The target is an AraC family transcriptional regulator from Bacteroidota.

Target sequence: MKESNTLNPTKKIILSFYTIMEERELYLDENFSDKSLASLCGCSLKELDRFSLEEFGLTASGIISMYREQHC

Starting minibinder sequence: KVLFFILLAFNSVKNRKPDDDTKEIFLLIIDLVENRVVKYLKEKGKEEKAKKVIEESKKYKKEIEKEEIEKLKKTMKRFLEDVMKILKQ

The predicted pose of the binder on its target:
């Protein structure tokens, strides 16, 4: 069975976003990038940026910068 | 620190066009906000505030489940505002 609670791709991306940024705090790694985030979310960078702009009003790199500047 | 995800949640509520998925997405957002805020409050030893956030999250999820699509954003905004109030007390 391929999926049970992950039919909504938007929910998957939001949950992945939360896990990667709030739990794993990968933005602290200097090698982490918007490309890394897209790969971990299971989508292309183009798809991630489209989602981030529509949902949050920022590009993926913009969100990463925001976390890096305001962490601590 | 906890404000980062709450800010993203406000932006999602502001930007989202209500559609068939909106109720499901907002229920997820409530769960994630609750999880992050409760973790923060427990780390600060504020168990009573953490319990209040849990109670508010339960109340708002039930409200979102029953609510008409055009009212979902207003209810979510009220939820996020109430969580911010608890954090500031």

All structures here are computed, and every statement about binding is a prediction from a modelled interface, not a measurement.

## Variant 1: positions 4 and 5

F4Y+F5K is predicted to bind much more weakly than the starting design. In the binder's first helix, Phe4 originally rests against the target's Tyr67 and Gln70, and Phe5 against its Tyr18 and Glu22. The variant has no reliable modelled placement, so its contacts are unknown. Trading a ring for a charged lysine may remove useful packing, but the added hydroxyl at position 4 could also contribute.

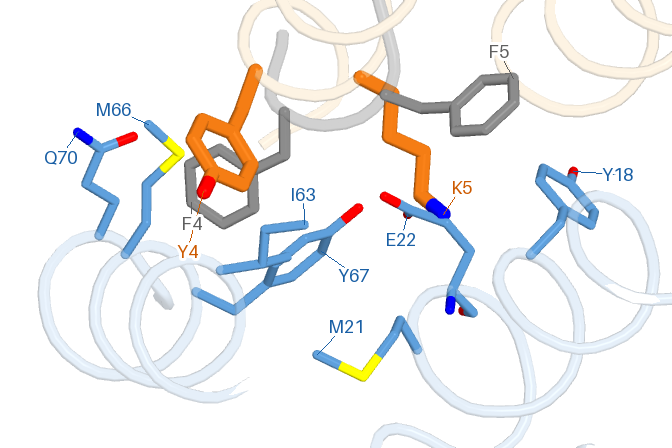
F4Y+F5K overlaid on the earlier pose near target Tyr18, Glu22, Tyr67 and Gln70, with old side chains gray, new ones orange and target residues blue. Here and below, any dashes link polar atoms that lie close in one sampled model; only those that persist from model to model count as bonds in the text.

## Variant 2: positions 4, 24 and 32

F4Q+E24Q+L32F scores far below the starting design. Besides removing the Phe4 ring, it alters the binder's second helix, where Glu24 hydrogen-bonds to target Asn8 and lies against Lys11, and Leu32 meets target Tyr18. No dependable pose emerges. Lost charge beside Lys11 and extra bulk beside Tyr18 are both possible causes.

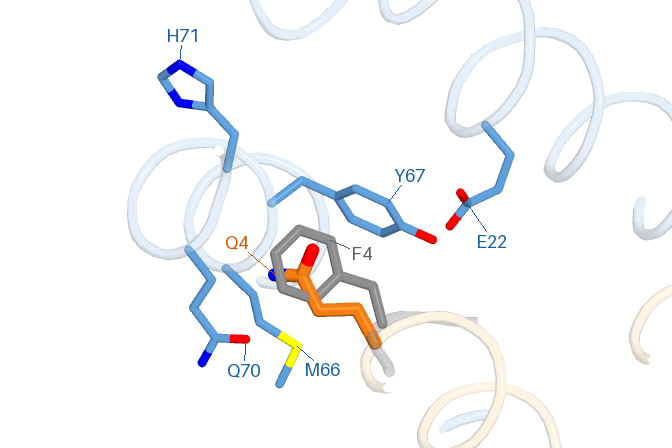
F4Q superimposed on the earlier pose, with target Met66, Tyr67 and Gln70.

## Variant 3: positions 1, 24 and 35

K1S+E24D+N35K is predicted to boost binding and becomes the best design so far. In the second helix, Asn35 was hydrogen-bonded to target Tyr18. The longer, positive Lys35 lies against that ring and forms a salt bridge with target Glu23, a plausible source of the gain, though it is not tested alone.

Asp24 gives up the bond to target Asn8 and only grazes Lys11. Ser1 brushes target Glu22, Tyr67 and Gln70, where Lys1 had no lasting contact. The binder's Leu28 also picks up target Leu15.

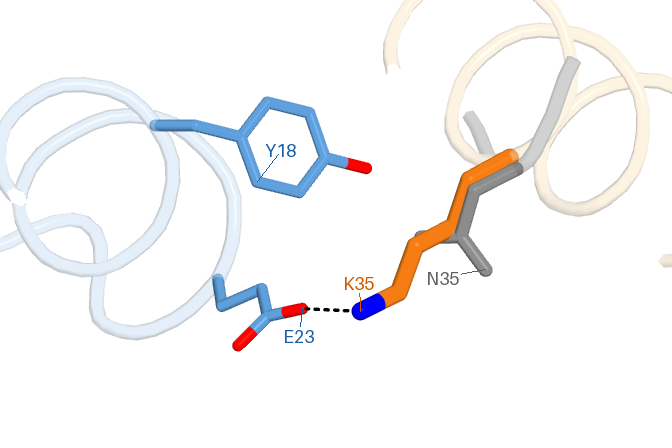
N35K beside target Tyr18 and Glu23.

## Variant 4: positions 5, 28 and 36

With F5M+L28I+R36N, predicted binding falls far below the best design so far. Met5 retains the contacts with target Tyr18 and Glu22 but lacks a flat ring. Ile28, branched closer to the backbone than leucine, keeps target Lys11 and Leu15 and loses Ile14. The neutral Asn36 gives up arginine's salt bridge to Glu22 and its packing on Tyr18, and the binder's Lys35 leaves that ring too. A new salt bridge from binder Asp24 to target Lys11 apparently cannot offset these losses.

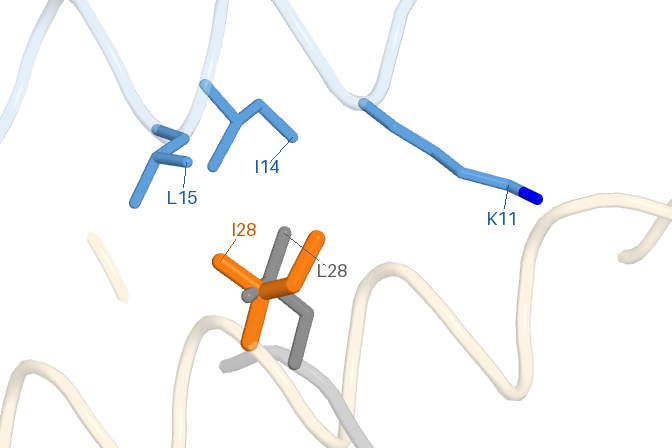
L28I among target Lys11, Ile14 and Leu15.

## Variant 5: positions 16 and 32

R16H+L32R is expected to diminish binding sharply, and the model finds no convincing pose. Arg16, in a binder loop, had formed a salt bridge with target Glu55, which the shorter, mostly neutral histidine is poorly suited to maintain. Arg32 puts a charge where leucine offered target Tyr18 a nonpolar surface. Either replacement could be responsible.

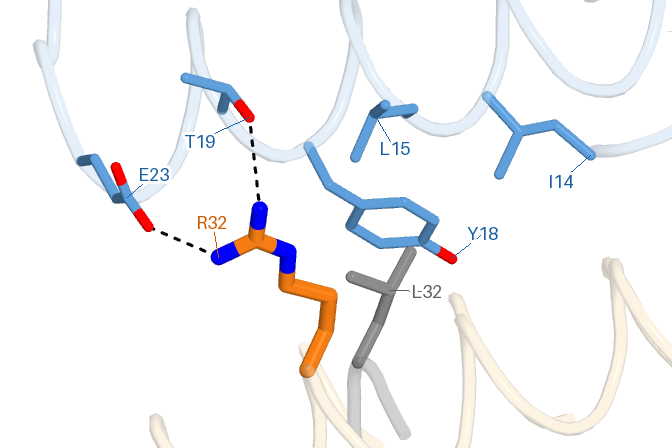
L32R near target Leu15, Tyr18 and Glu23.

## Variant 6: positions 8, 11 and 24

L8R+N11S+D24R also scores far below the best design so far. In the first helix, Leu8 sits among target Phe17, Phe56 and Tyr67, while Asn11 touches Phe56 and hydrogen-bonds to its backbone. The variant's placement is too uncertain to read contacts from. Arginine probably suits that aromatic patch badly, serine may be too short for the bond, and Arg24 could repel target Lys11.

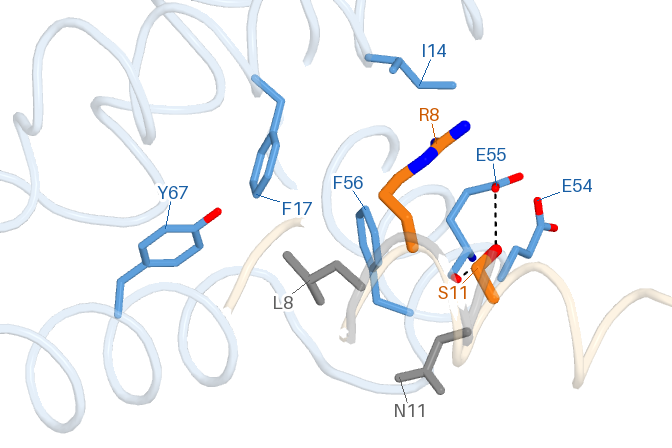
L8R+N11S with target Phe17, Glu55, Phe56 and Tyr67.

## Variant 7: positions 4 and 25

F4T+I25T is predicted to bind more tightly, and both replacements are carried forward. The small Thr4 keeps Phe4's contacts with target Met66 and Tyr67, so a ring is not essential here. In the second helix, Thr25 only skims the target, whereas Ile25 pressed against Thr10 and Lys11.

The binder's Leu8 gains target Ile63 and Met66 while losing Phe17. Its Asn15 shifts a hydrogen bond from the backbone of target Glu55 to that of Phe56, and its Ser12 loses a backbone bond to Glu55. Smaller side chains may let the first helix settle differently, though neither replacement can be credited alone.

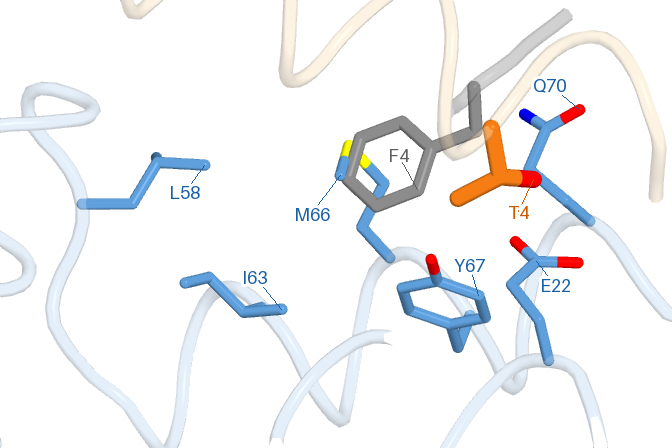
F4T next to target Ile63, Met66, Tyr67 and Gln70.

## Variant 8: positions 8 and 16

L8A+R16K is predicted to bind far more weakly than the new best design, with no trustworthy pose. Alanine is probably too small to fill Leu8's place among target Phe56, Ile63, Met66 and Tyr67. Lysine keeps the charge of Arg16 but lacks its reach and its broad hydrogen-bonding tip for target Glu55. Both designs that replace Leu8 fare badly, although each carries other changes.

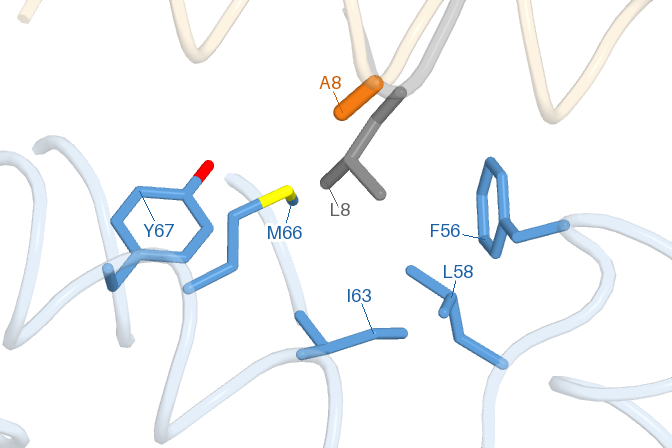
L8A placed on the earlier pose, amid target Phe56, Ile63, Met66 and Tyr67.

## Variant 9: positions 5, 15 and 29

F5Y+N15Y+I29R scores above the best design so far and takes its place. Tyr5 preserves the ring against target Tyr18 and Glu22 and adds a hydroxyl. Tyr15, at the end of the first helix, trades asparagine's backbone hydrogen bond for packing across target Phe56 and the loop residue Gly57.

From the second helix, Arg29 forms a salt bridge with target Glu55 and leans on Phe56, replacing isoleucine's contact with Ile14. The binder's Leu7 gains target Met66, and its Leu8 regains Phe17. Fuller coverage around Glu55 and Phe56 may explain the improvement.

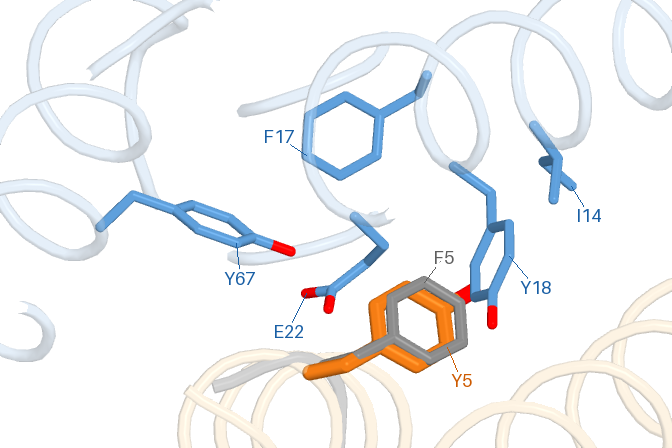
F5Y alongside target Phe17, Tyr18, Glu22 and Tyr67.

## Variant 10: positions 5 and 15

Y5W+Y15N greatly diminishes predicted binding. The larger Trp5 keeps target Tyr18 and Glu22 and reaches Ile14, while Asn15 touches target Phe56 but no longer Gly57. Elsewhere, binder Leu8 loses target Phe17, Thr4 loses contact with Gln70, and Arg36 loses a backbone hydrogen bond to Tyr18. Tryptophan may disturb the neighbouring fit, adding to any cost of removing the ring at position 15.

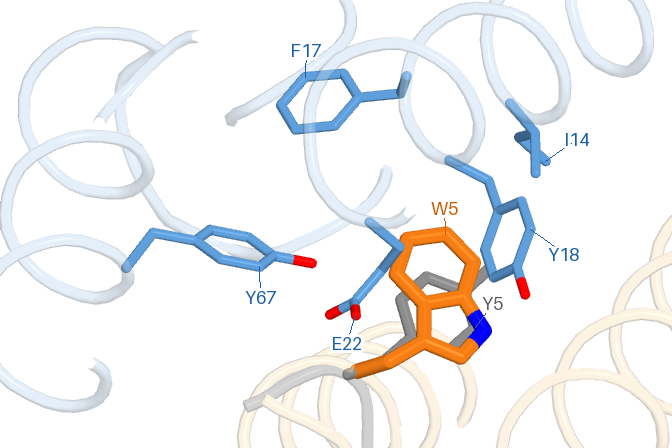
Y5W near target Ile14, Phe17, Tyr18 and Glu22.

## Variant 11: positions 11 and 12

N11L+S12F scores well below the best design so far and yields no credible pose. In the first helix, Asn11 hydrogen-bonds to the backbone of target Phe56 and Ser12 to target Glu55, and both touch Phe56. Neither new side chain can make such bonds. Although the target offers an aromatic ring here, the polar groups around it seem to need partners.

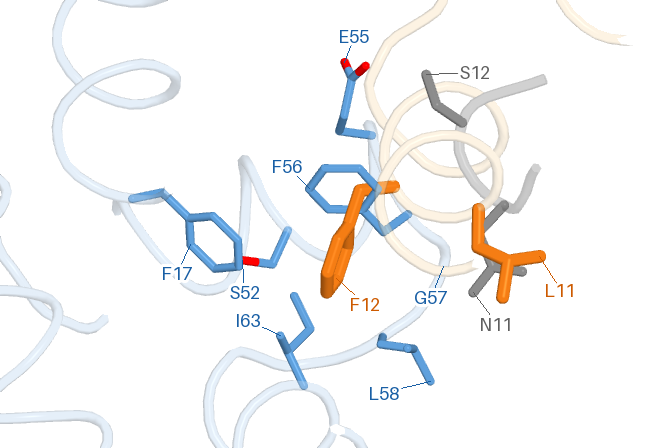
N11L+S12F mapped onto the earlier pose, by target Glu55, Phe56 and Gly57.

## Variant 12: positions 5, 12 and 29

Y5F+S12F+R29I is predicted to bind more weakly. Phe5 meets the same target residues as Tyr5. Phe12 spreads over target Thr10, Ile14, Glu55 and Phe56 but lacks serine's hydrogen bond, and Ile29 returns to Ile14, giving up the salt bridge to Glu55. The acidic Glu55 thus loses polar partners, and the added packing apparently does not compensate.

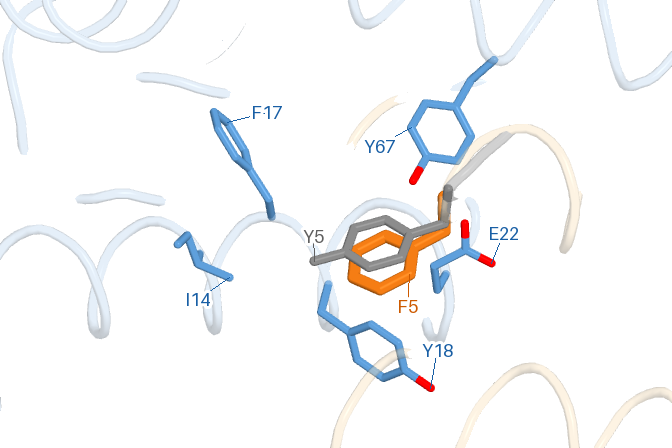
Y5F with target Phe17, Tyr18, Glu22 and Tyr67.

## Variant 13: positions 5, 11 and 12

For Y5W+N11L+S12F, expected binding is far weaker than for the best design so far. It enlarges the binder's ring beside target Tyr18 and removes the side chains that hydrogen-bond to Glu55 and the Phe56 backbone. As with N11L+S12F, the pose is unresolved, so tryptophan offers no rescue and its own effect cannot be read.

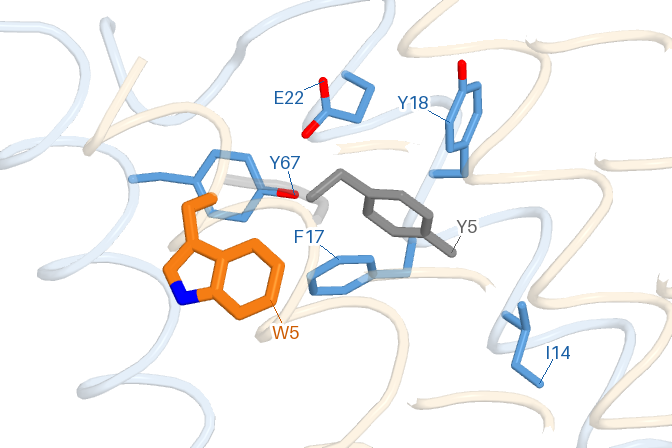
Y5W set on the earlier pose, near target Ile14, Tyr18 and Glu22.

## Variant 14: positions 4, 7 and 15

T4Q+L7K+Y15N scores below the best design so far. Gln4 keeps threonine's contacts and adds a hydrogen bond to the backbone of target Met66. Lys7 still touches Met66, but brings a charge to a nonpolar neighbour, and Asn15 again loses target Gly57. A new hydrogen bond does not guarantee a better design. The drop is smaller than with Y5W+Y15N, which hints that tryptophan carried a cost there.

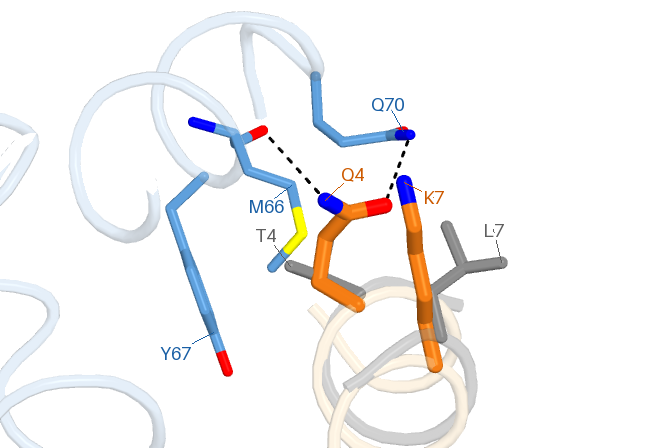
T4Q+L7K against target Met66, Tyr67 and Gln70.

## Variant 15: positions 12 and 36

S12F+R36G is predicted to diminish binding severely. Phe12 lies against target Glu55 and Phe56 without serine's hydrogen bond. Gly36 retains the backbone bond to target Tyr18 but has no side chain to cover that ring or pair with Glu22. Binder Lys35 also loses Tyr18, and Arg29 loses Phe56, despite new backbone bonds elsewhere. Together with the R36N result, this suggests that the arginine side chain matters.

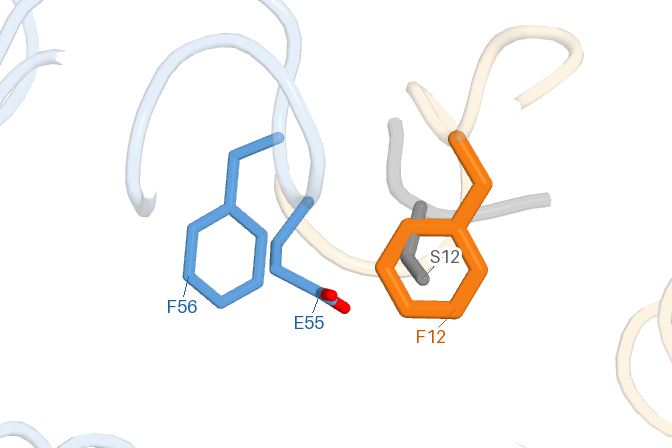
S12F beside target Glu55 and Phe56.

## Variant 16: positions 5, 15 and 29

Y5R+Y15F+R29K is modelled to bind much more weakly. Arg5 still touches target Tyr18 and gains a salt bridge to Glu22, while Phe15 keeps target Phe56 and Gly57. Lys29 preserves the salt bridge to Glu55 but loses Phe56. Binder Thr4, Leu7 and Leu28 lose target Gln70, Met66 and Leu15, respectively. Charge pairing appears to be a poor substitute for this packing.

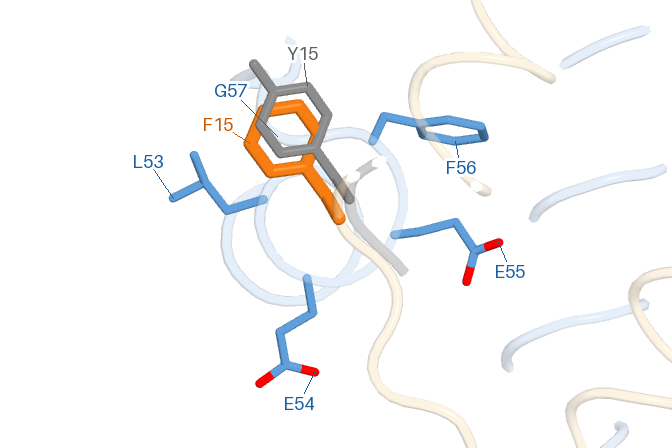
Y15F near target Glu55, Phe56 and Gly57.

## What the target wants from a binder

The best design overall is variant 9, which accumulates K1S+E24D+N35K, F4T+I25T and F5Y+N15Y+I29R. It has a confidently modelled interface and is predicted to bind far more tightly than the starting design.

Final sequence: SVLTYILLAFNSVKYRKPDDDTKDTFLLRIDLVEKRVVKYLKEKGKEEKAKKVIEESKKYKKEIEKEEIEKLKKTMKRFLEDVMKILKQ

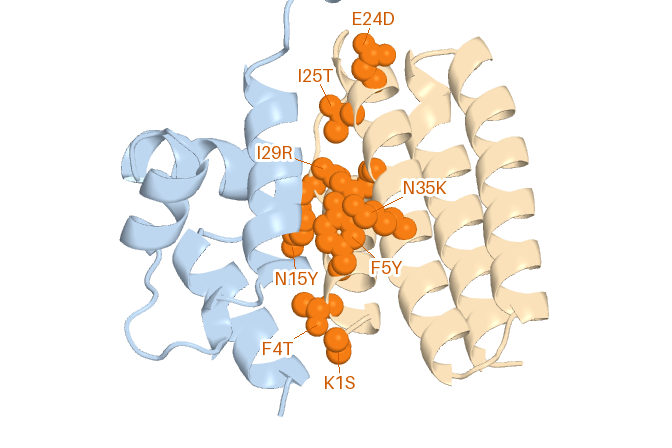
The final complex, with the target pale blue, the binder pale orange and side chains that differ from the start as orange spheres.

Because replacements always come in groups, each position's preference is an inference. The predictions favor a nonpolar core, with binder Leu8 among target Phe17, Phe56, Ile63, Met66 and Tyr67, flanked by Leu7 and a small Thr4. In the second helix, they favor Leu28 against target Lys11, Ile14 and Leu15, and Leu32 against Tyr18.

Around target Glu55, Phe56 and Gly57, they favor small hydrogen-bonding side chains at binder positions 11 and 12, tyrosine at 15, and arginines at 16 and 29. Around target Tyr18, Glu22 and Glu23, they favor a single aromatic ring at binder position 5, with tyrosine in the best design, plus Lys35 and Arg36, whose long, positive side chains combine packing with salt bridges.

The predictions argue against shrinking Leu8, putting charges at binder positions 7, 8 or 32, using tryptophan or a non-aromatic residue at 5, making 11 and 12 bulky and nonpolar, or shortening the arginines that pair with the target's glutamates.